A minibinder against a PI3K-ABD domain-containing protein

The binder covered a surface made mostly of beta strands and their connecting loops, where exposed hydrophobic side chains lay among charged residues and accessible backbone groups. This surface belonged to a PI3K-ABD domain-containing protein from Clupeocephala, and the 63-residue minibinder laid two helices across it. Nothing was tested at the bench; the structures and every change in binding were predicted by a model.

Target sequence: MCKSFLLLKSILVDCLLPNGMILTLECLREATLITVKHELFKEARKYPLYHLLQEESSYIFVSVTQEAEREEFYDETRRLCDLRLFQAFLKVIEPVGNREEKILNREIGICLGLFRSYKHTVSFDNVL

Starting binder: MSKKERKIVEKLARKTKARFLKRLKRLAELIKNSGGKARRKYIIIYRLMFGNYENFKRIVKAQ

Backbone model:
Amino acid sequence: MCKSFLLLKSILVDCLLPNGMILTLECLREATLITVKHELFKEARKYPLYHLLQEESSYIFVSVTQEAEREEFYDETRRLCDLRLFQAFLKVIEPVGNREEKILNREIGICLGLFRSYKHTVSFDNVL
Amino acid sequence: MSKKERKIVEKLARKTKARFLKRLKRLAELIKNSGGKARRKYIIIYRLMFGNYENFKRIVKAQ
């Protein structure tokens, strides 16, 4: 009985979605990132902005480790309890494939904003 | 968008704004009151959270 009860212990995880939503999930500590992501997108279907999300397979989680590193979790077979997260916090992002282009586009947008009164319609923030 | 759907989105936006601002305010206090590695960890979370909130504001405005 006692080991079984300890293995069922869950935690609340704040999840940031690419549609801008923040949702809190109750997850088992032993849940894999695959399971957490599936449950997250399942919960997100209940909200009016769900149609803005791509398929869950298009995304990975990013968070902050106890070593003060921003880490993108490409191995989604890992369990929450094994990630050494600083806080129970996960952000959903598209994998960084065009990071240099995104940084450049942000710099261009800032420069254009500084030299013109025109407010930006070019946004780097779609992938933060 | 129907009138009912607009009310649902507006309520969602108010609740979501409140949740983000509460968390951002708490993170700002933790950053102010910490140093070294702990402060760096809070700053990274703050940036991730702030970016998501700014994105949410743009999305809701576009609706």
């Amino acid at each position: 009985m006692c080991k079984s009860f300890l293995l069922l212990k869950s935690i609340l995880v704040d999840c940031l979605l690419p549609n801008g939503m923040i949702l809190t999930l109750e997850c088992l500590r032993e849940a894999t990132l695959i399971t957490v992501k599936h449950e997250l997108f399942k919960e997100a279907r209940k909200y009016p902005l769900y149609h803005l999300l791509q398929e869950e397979s298009s995304y990975i989680f990013v968070s902050v480790t106890q070593e003060a590193e921003r880490e993108e979790f490409y191995d989604e077979t890992r369990r929450l309890c094994d990630l050494r997260l600083f806080q129970a916090f996960l952000k959903v992002i598209e994998p960084v494939g065009n990071r240099e282009e995104k940084i450049l586009n942000r710099e261009i947008g800032i420069c254009l904003g500084l030299f013109r009164s025109y407010k930006h319609t070019v946004s780097f923030d779609n992938v933060l | 968008m129907s009138k009912k759907e607009r009310k649902i989105v507006e309520k969602l936006a108010r609740k979501t704004k409140a949740r983000f601002l509460k968390r951002l305010k708490r993170l700002a206090e933790l950053i102010k009151n910490s140093g070294g590695k702990a402060r760096r960890k809070y700053i990274i979370i703050y940036r991730l959270m702030f970016g998501n909130y700014e994105n949410f504001k743009r999305i809701v405005k576009a609706q």

Each candidate was made from the best design up to that point, which I call the parent sequence.

The first edit was I44L, in the binder's second helix, where isoleucine rested against target V64 and R70. Built from the starting sequence, this variant was predicted to be the stronger binder, and it became the parent sequence. Leucine kept target V64 and exchanged R70 for A68 and E69. Moving the branch one carbon outward probably fitted this patch better while keeping it hydrophobic.

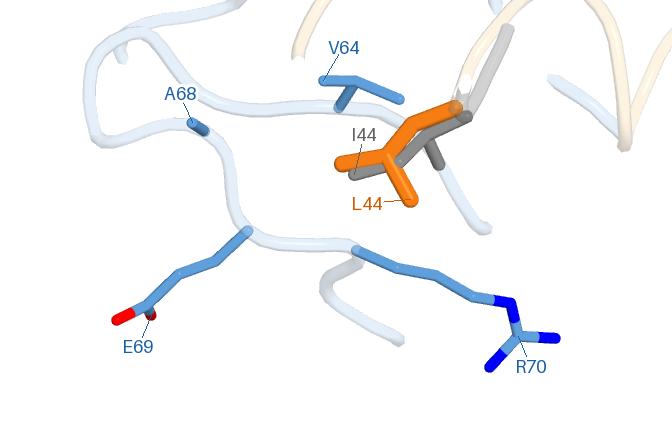
I44L beside target V64, A68, E69 and R70, with the old side chain gray, the new one orange and target residues blue. Each close-up shows one of several predicted models, with close polar atoms joined by dashes; the text follows the consensus of the predictions, so the two can differ.

I45A shortened the neighboring isoleucine, which sat among target V64, F86, Q87 and F89. Basically, the edit pushed predicted binding far downward. Alanine reached only target F89, and binder M49 lost its contact with that ring. A methyl group was presumably too small to fill this largely hydrophobic site.

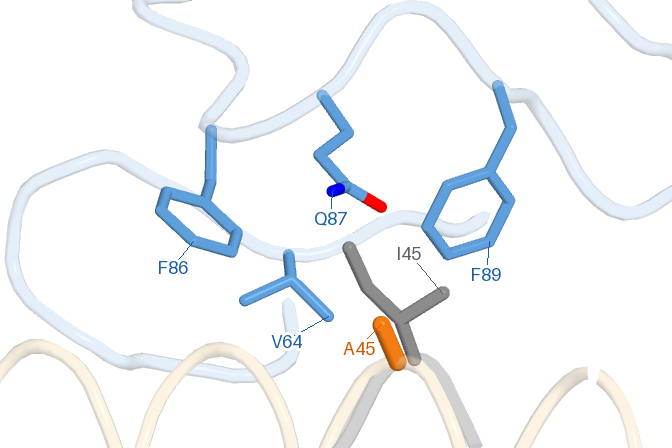
I45A among target V64, F86, Q87 and F89.

A38P/M49S/I59K changed three positions in the second helix. Binder A38 had no lasting contact, M49 lay against target L16 and F89, and binder I59 met target N19. Relative to the parent sequence, the modelled interaction was much weaker. Serine only grazed methionine's former partners, while lysine added target L52 and proline stayed off the interface. Lost hydrophobic packing or a helix strained by proline could have been responsible.

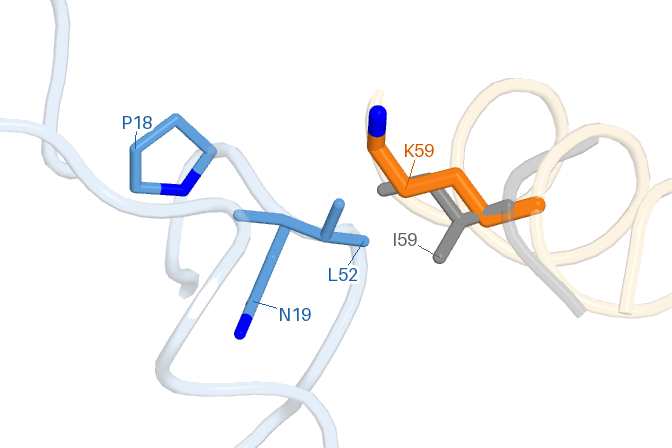
I59K near target P18, N19 and L52, with the old binder laid onto the new pose.

K37E/R40K/K41R altered three basic binder residues that all touched target A68. The first also met target E67, the second hydrogen-bonded to the A68 backbone, and the third bonded to Q66 and leaned on F86. The variant was computed to be a far weaker binder than the parent sequence. Glutamate made only glancing contact, and the hydrogen bonds to the target's A68 backbone and Q66 side chain disappeared. These losses may have added up, but no single edit could be blamed.

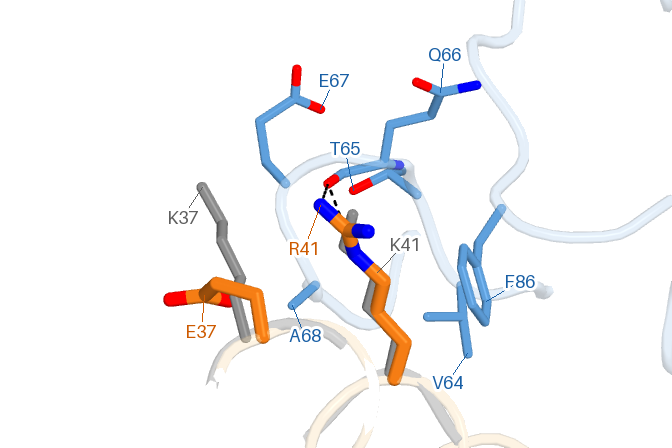
K41R and K37E along target V64 to A68 and F86.

R19Q/R23N/L48A involved both helices. Binder R19 hydrogen-bonded to target I22 and T24, binder R23 formed a salt bridge with target D14, and binder L48 lay against target F89 and K91. Together the edits drove predicted binding sharply downward. The binder could no longer be placed reliably, perhaps because both helices had lost anchoring side chains at once.

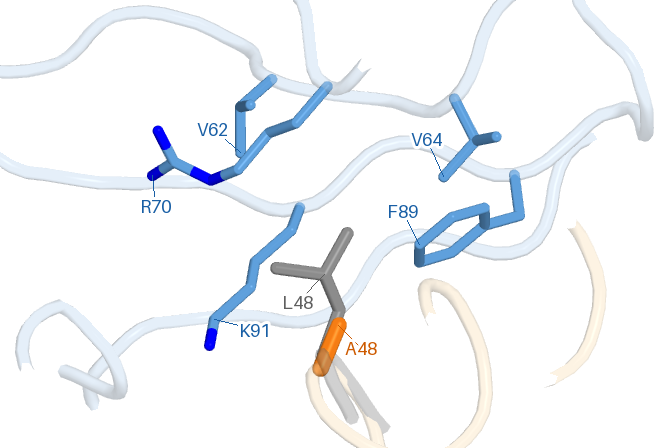
L48A near target V62, V64, R70, F89 and K91.

F20Y added a hydroxyl to a first-helix ring that touched target L16 and I22. Relative to the parent sequence, it made the predicted interaction stronger, and it was carried forward with I44L. Tyrosine kept target I22, met G20 in place of L16 and hydrogen-bonded to the G20 backbone. The likely gain was a polar anchor added to a ring that could still pack.

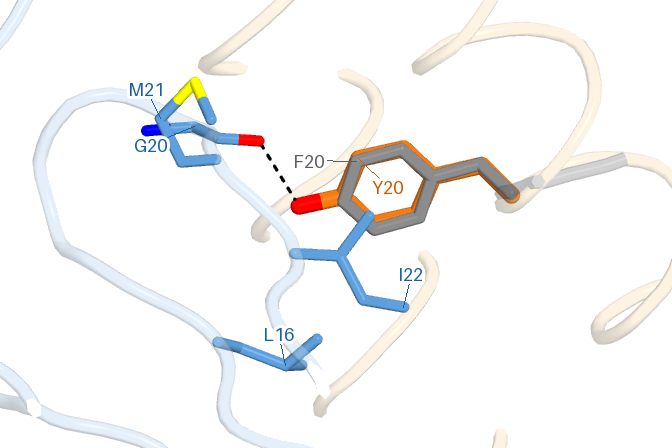
F20Y beside target L16, G20, M21 and I22.

V9L/Y20F/I45M removed that hydroxyl, enlarged a first-helix valine that grazed target P48, and replaced the isoleucine facing target V64, F86, Q87 and F89. This variant was predicted to bind more weakly than the parent sequence. Leucine reached target L49 and methionine kept isoleucine's partners, but the bond to target G20 vanished. Undoing F20Y plausibly explained the decline, although the other edits may have contributed.

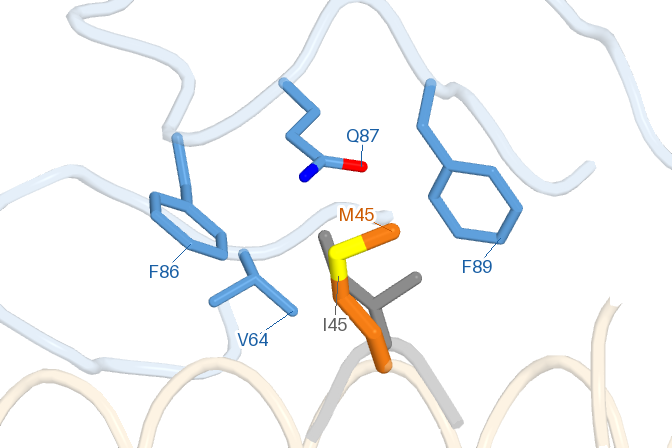
I45M among target V64, F86, Q87 and F89.

R23E reversed the charge of the arginine that paired with target D14 and touched I22. Basically, predicted binding went nowhere, and the parent sequence stayed. The glutamate sat close to the like-charged aspartate, but binder R19 took over the salt bridge, giving up its bond to the target I22 backbone. That handover probably offset the repulsion.

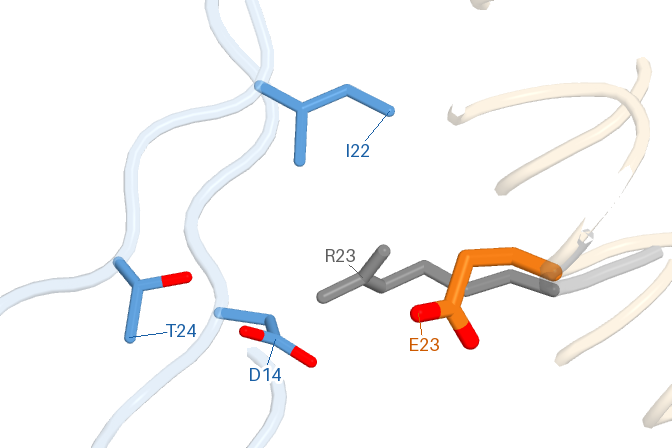
R23E near target D14, I22 and T24.

L44E put an acid in place of the leucine against target V64, A68 and E69. Compared with the parent sequence, the computed interaction was far weaker. Glutamate retained only target V64. A carboxylate was probably costly to bury against valine, especially with target E69 nearby.

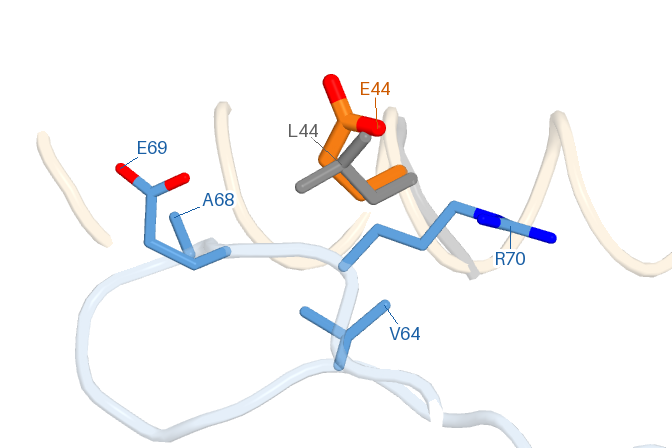
L44E beside target V64, A68, E69 and R70.

L12I reshaped a first-helix leucine that touched target M21, P48 and L49. The variant was predicted to be neither stronger nor weaker than the parent sequence and was not kept. Isoleucine lost target L49 but held M21 and P48, which apparently sufficed.

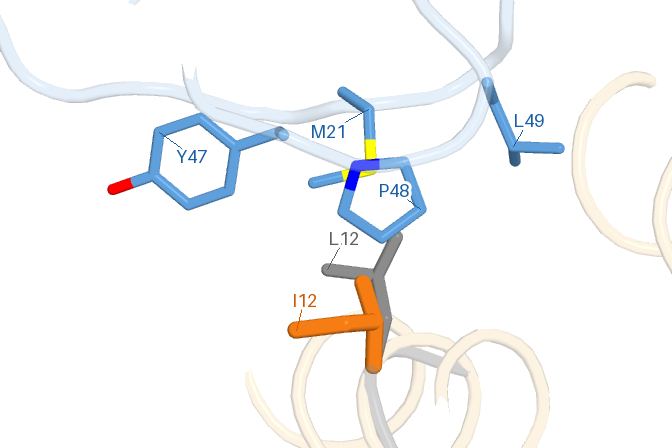
L12I near target M21, Y47, P48 and L49.

R23Y placed an aromatic ring where arginine bridged to target D14 and lay on I22. This pushed expected binding steeply downward, and no dependable pose emerged. Since glutamate had been tolerated here, losing the positive charge seemed insufficient as an explanation. The ring's bulk may have been the problem, but there were no contacts to confirm it.

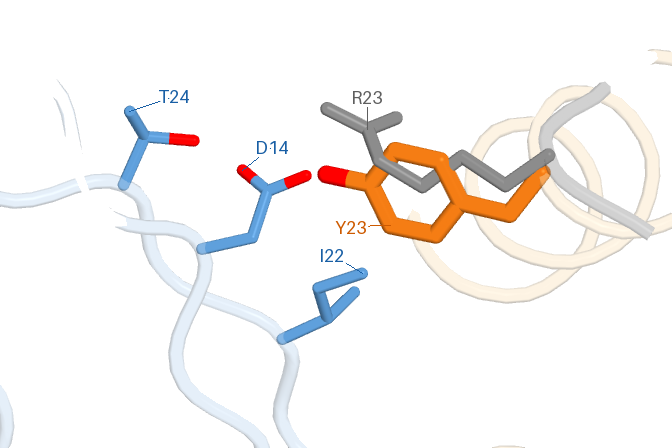
R23Y near target D14, I22 and T24, with the variant laid onto the earlier pose.

Y20Q replaced the tyrosine that bonded to the target G20 backbone and covered I22. Relative to the parent sequence, it weakened the modelled interaction. Glutamine preserved the hydrogen bond but lost target I22, and neighboring binder R19 lost its bond to target T24. The position seemed to need the ring as well as the polar group.

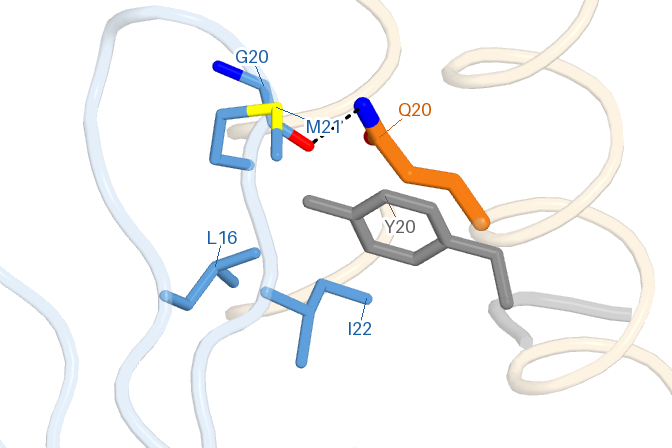
Y20Q beside target L16, G20, M21 and I22.

K37E was then made alone, at a lysine that now touched only target A68. The variant came out about level with the parent sequence in predicted binding and was set aside. Glutamate touched the same alanine, suggesting that this contact depended little on charge.

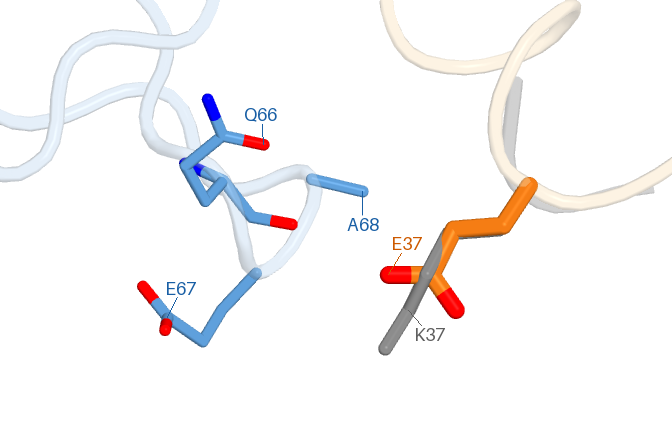
K37E near target Q66, E67 and A68.

R40K exchanged the arginine resting on target A68 for another basic residue. In effect, it left computed binding where it was, and arginine stayed. Lysine made the same contact, so either long side chain apparently served.

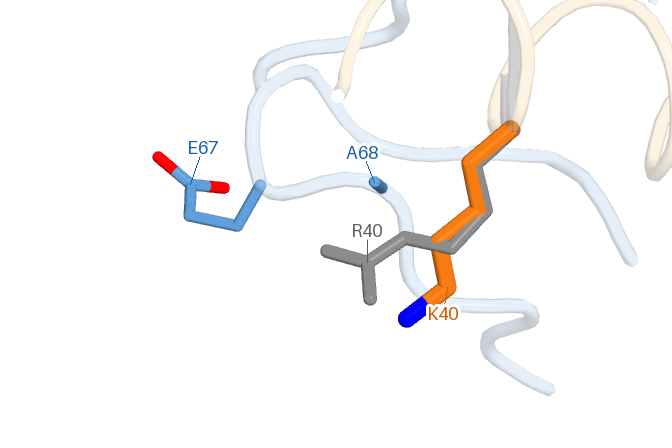
R40K beside target E67 and A68.

L48Y enlarged a second-helix leucine that touched target S63, F89 and K91 and bonded to K91 through its own backbone. Against the parent sequence, the predicted interaction was much weaker. The binder shifted, tyrosine met only target V64, and binder R19 came away from target I22. The ring probably could not fit the leucine's space without displacing the helices.

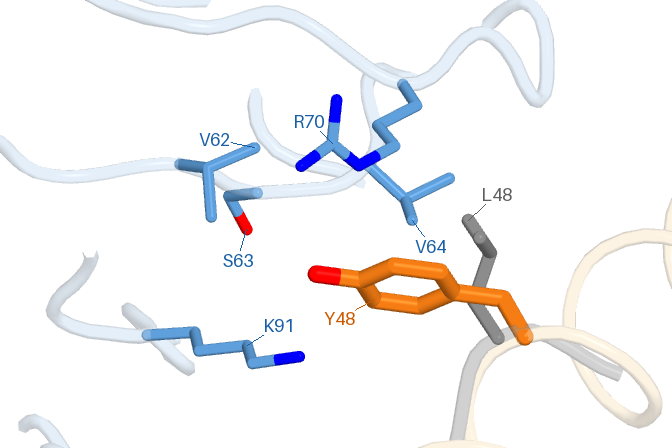
L48Y near target V62, S63, V64, R70 and K91, with the old binder laid onto the new pose.

K41R changed the lysine that lay on target A68 and F86 and bonded to both the backbone and side chain of Q66. The variant was modelled as neither the stronger nor the weaker binder, so lysine remained. Arginine kept everything except the side-chain bond. Each part of K37E/R40K/K41R had now been tolerated alone, suggesting that the earlier damage came from combining them, although the parent sequence had since gained F20Y.

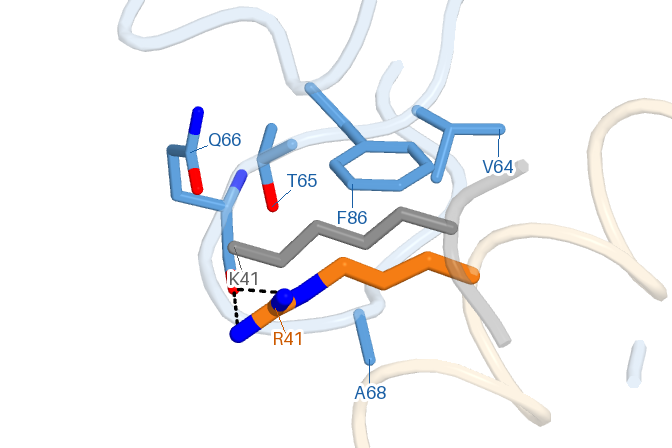
K41R among target V64, T65, Q66, A68 and F86.

L44Y/G51S/N52L ran along the second helix. The leucine touched target V64, A68 and E69, the glycine brushed target K91, and the asparagine met target L16 and K91 while bonding to the L17 backbone. The edits sent predicted binding far downward, leaving no trustworthy pose. Crowding from larger side chains or loss of the asparagine's hydrogen bond were plausible causes that could not be separated.

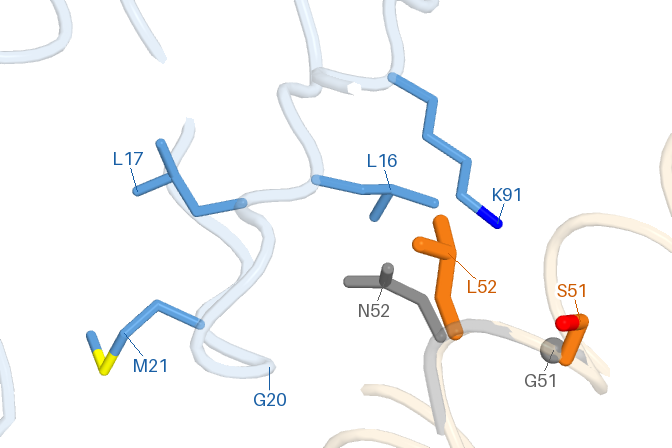
N52L and G51S near target L16, L17, G20, M21 and K91, with the variant laid onto the earlier pose.

V9L/L12F/N55H changed the valine grazing target P48, the leucine on target M21, P48 and L49, and a second-helix asparagine bonded to the target P18 backbone. Relative to the parent sequence, the predicted interaction was stronger, and all three edits were kept. Binder L9 reached target L49, phenylalanine met target Y47 along with M21 and P48, and histidine preserved the backbone bond. Binder F56 and I59 also settled onto target L49. Fuller hydrophobic coverage of this loop probably helped, though no edit could be credited alone.

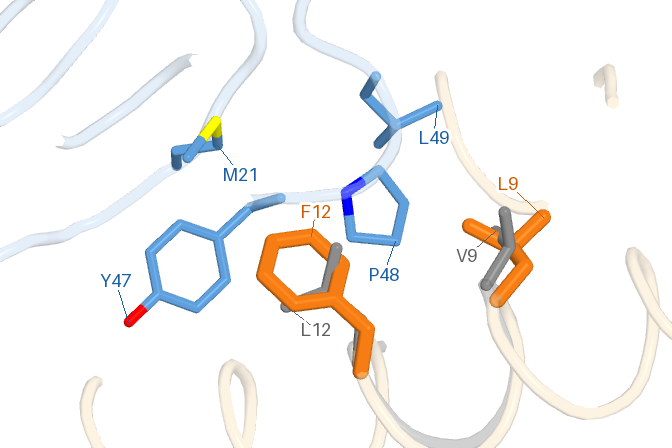
L12F and V9L beside target M21, Y47, P48 and L49.

That candidate was the best overall, carrying V9L/L12F/F20Y/I44L/N55H. It was predicted to bind far better than the starting design, with a confidently modelled interface.

Final binder: MSKKERKILEKFARKTKARYLKRLKRLAELIKNSGGKARRKYILIYRLMFGNYEHFKRIVKAQ

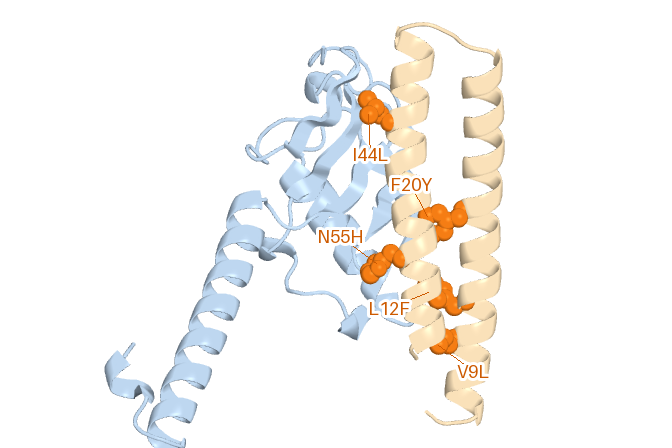
The final complex, with the target pale blue, the binder pale orange and side chains that differ from the start as orange spheres.

The predictions favored a hydrophobic center on the binder's second helix, with L44, I45 and L48 covering target V64, F86 and F89, and binder M49 alongside. On the first helix they favored tyrosine at position 20, whose ring covered target I22 while its hydroxyl reached the G20 backbone. Binder L9 and F12, against the target's Y47 to L49 loop, were favored as a set with binder H55. Around this packing, the best model kept polar links from binder R19 and R23 to target D14, I22 and T24, and from binder K41, N52 and H55 to the target backbone.

Single edits at binder positions 37, 40 and 41 were tolerated, as was glutamate at 23 with R19 nearby. The predictions argued against an acid at 44, alanine at 45, tyrosine at 23 or 48, losing the ring at 20, and replacing the three basic residues beside target A68 all at once.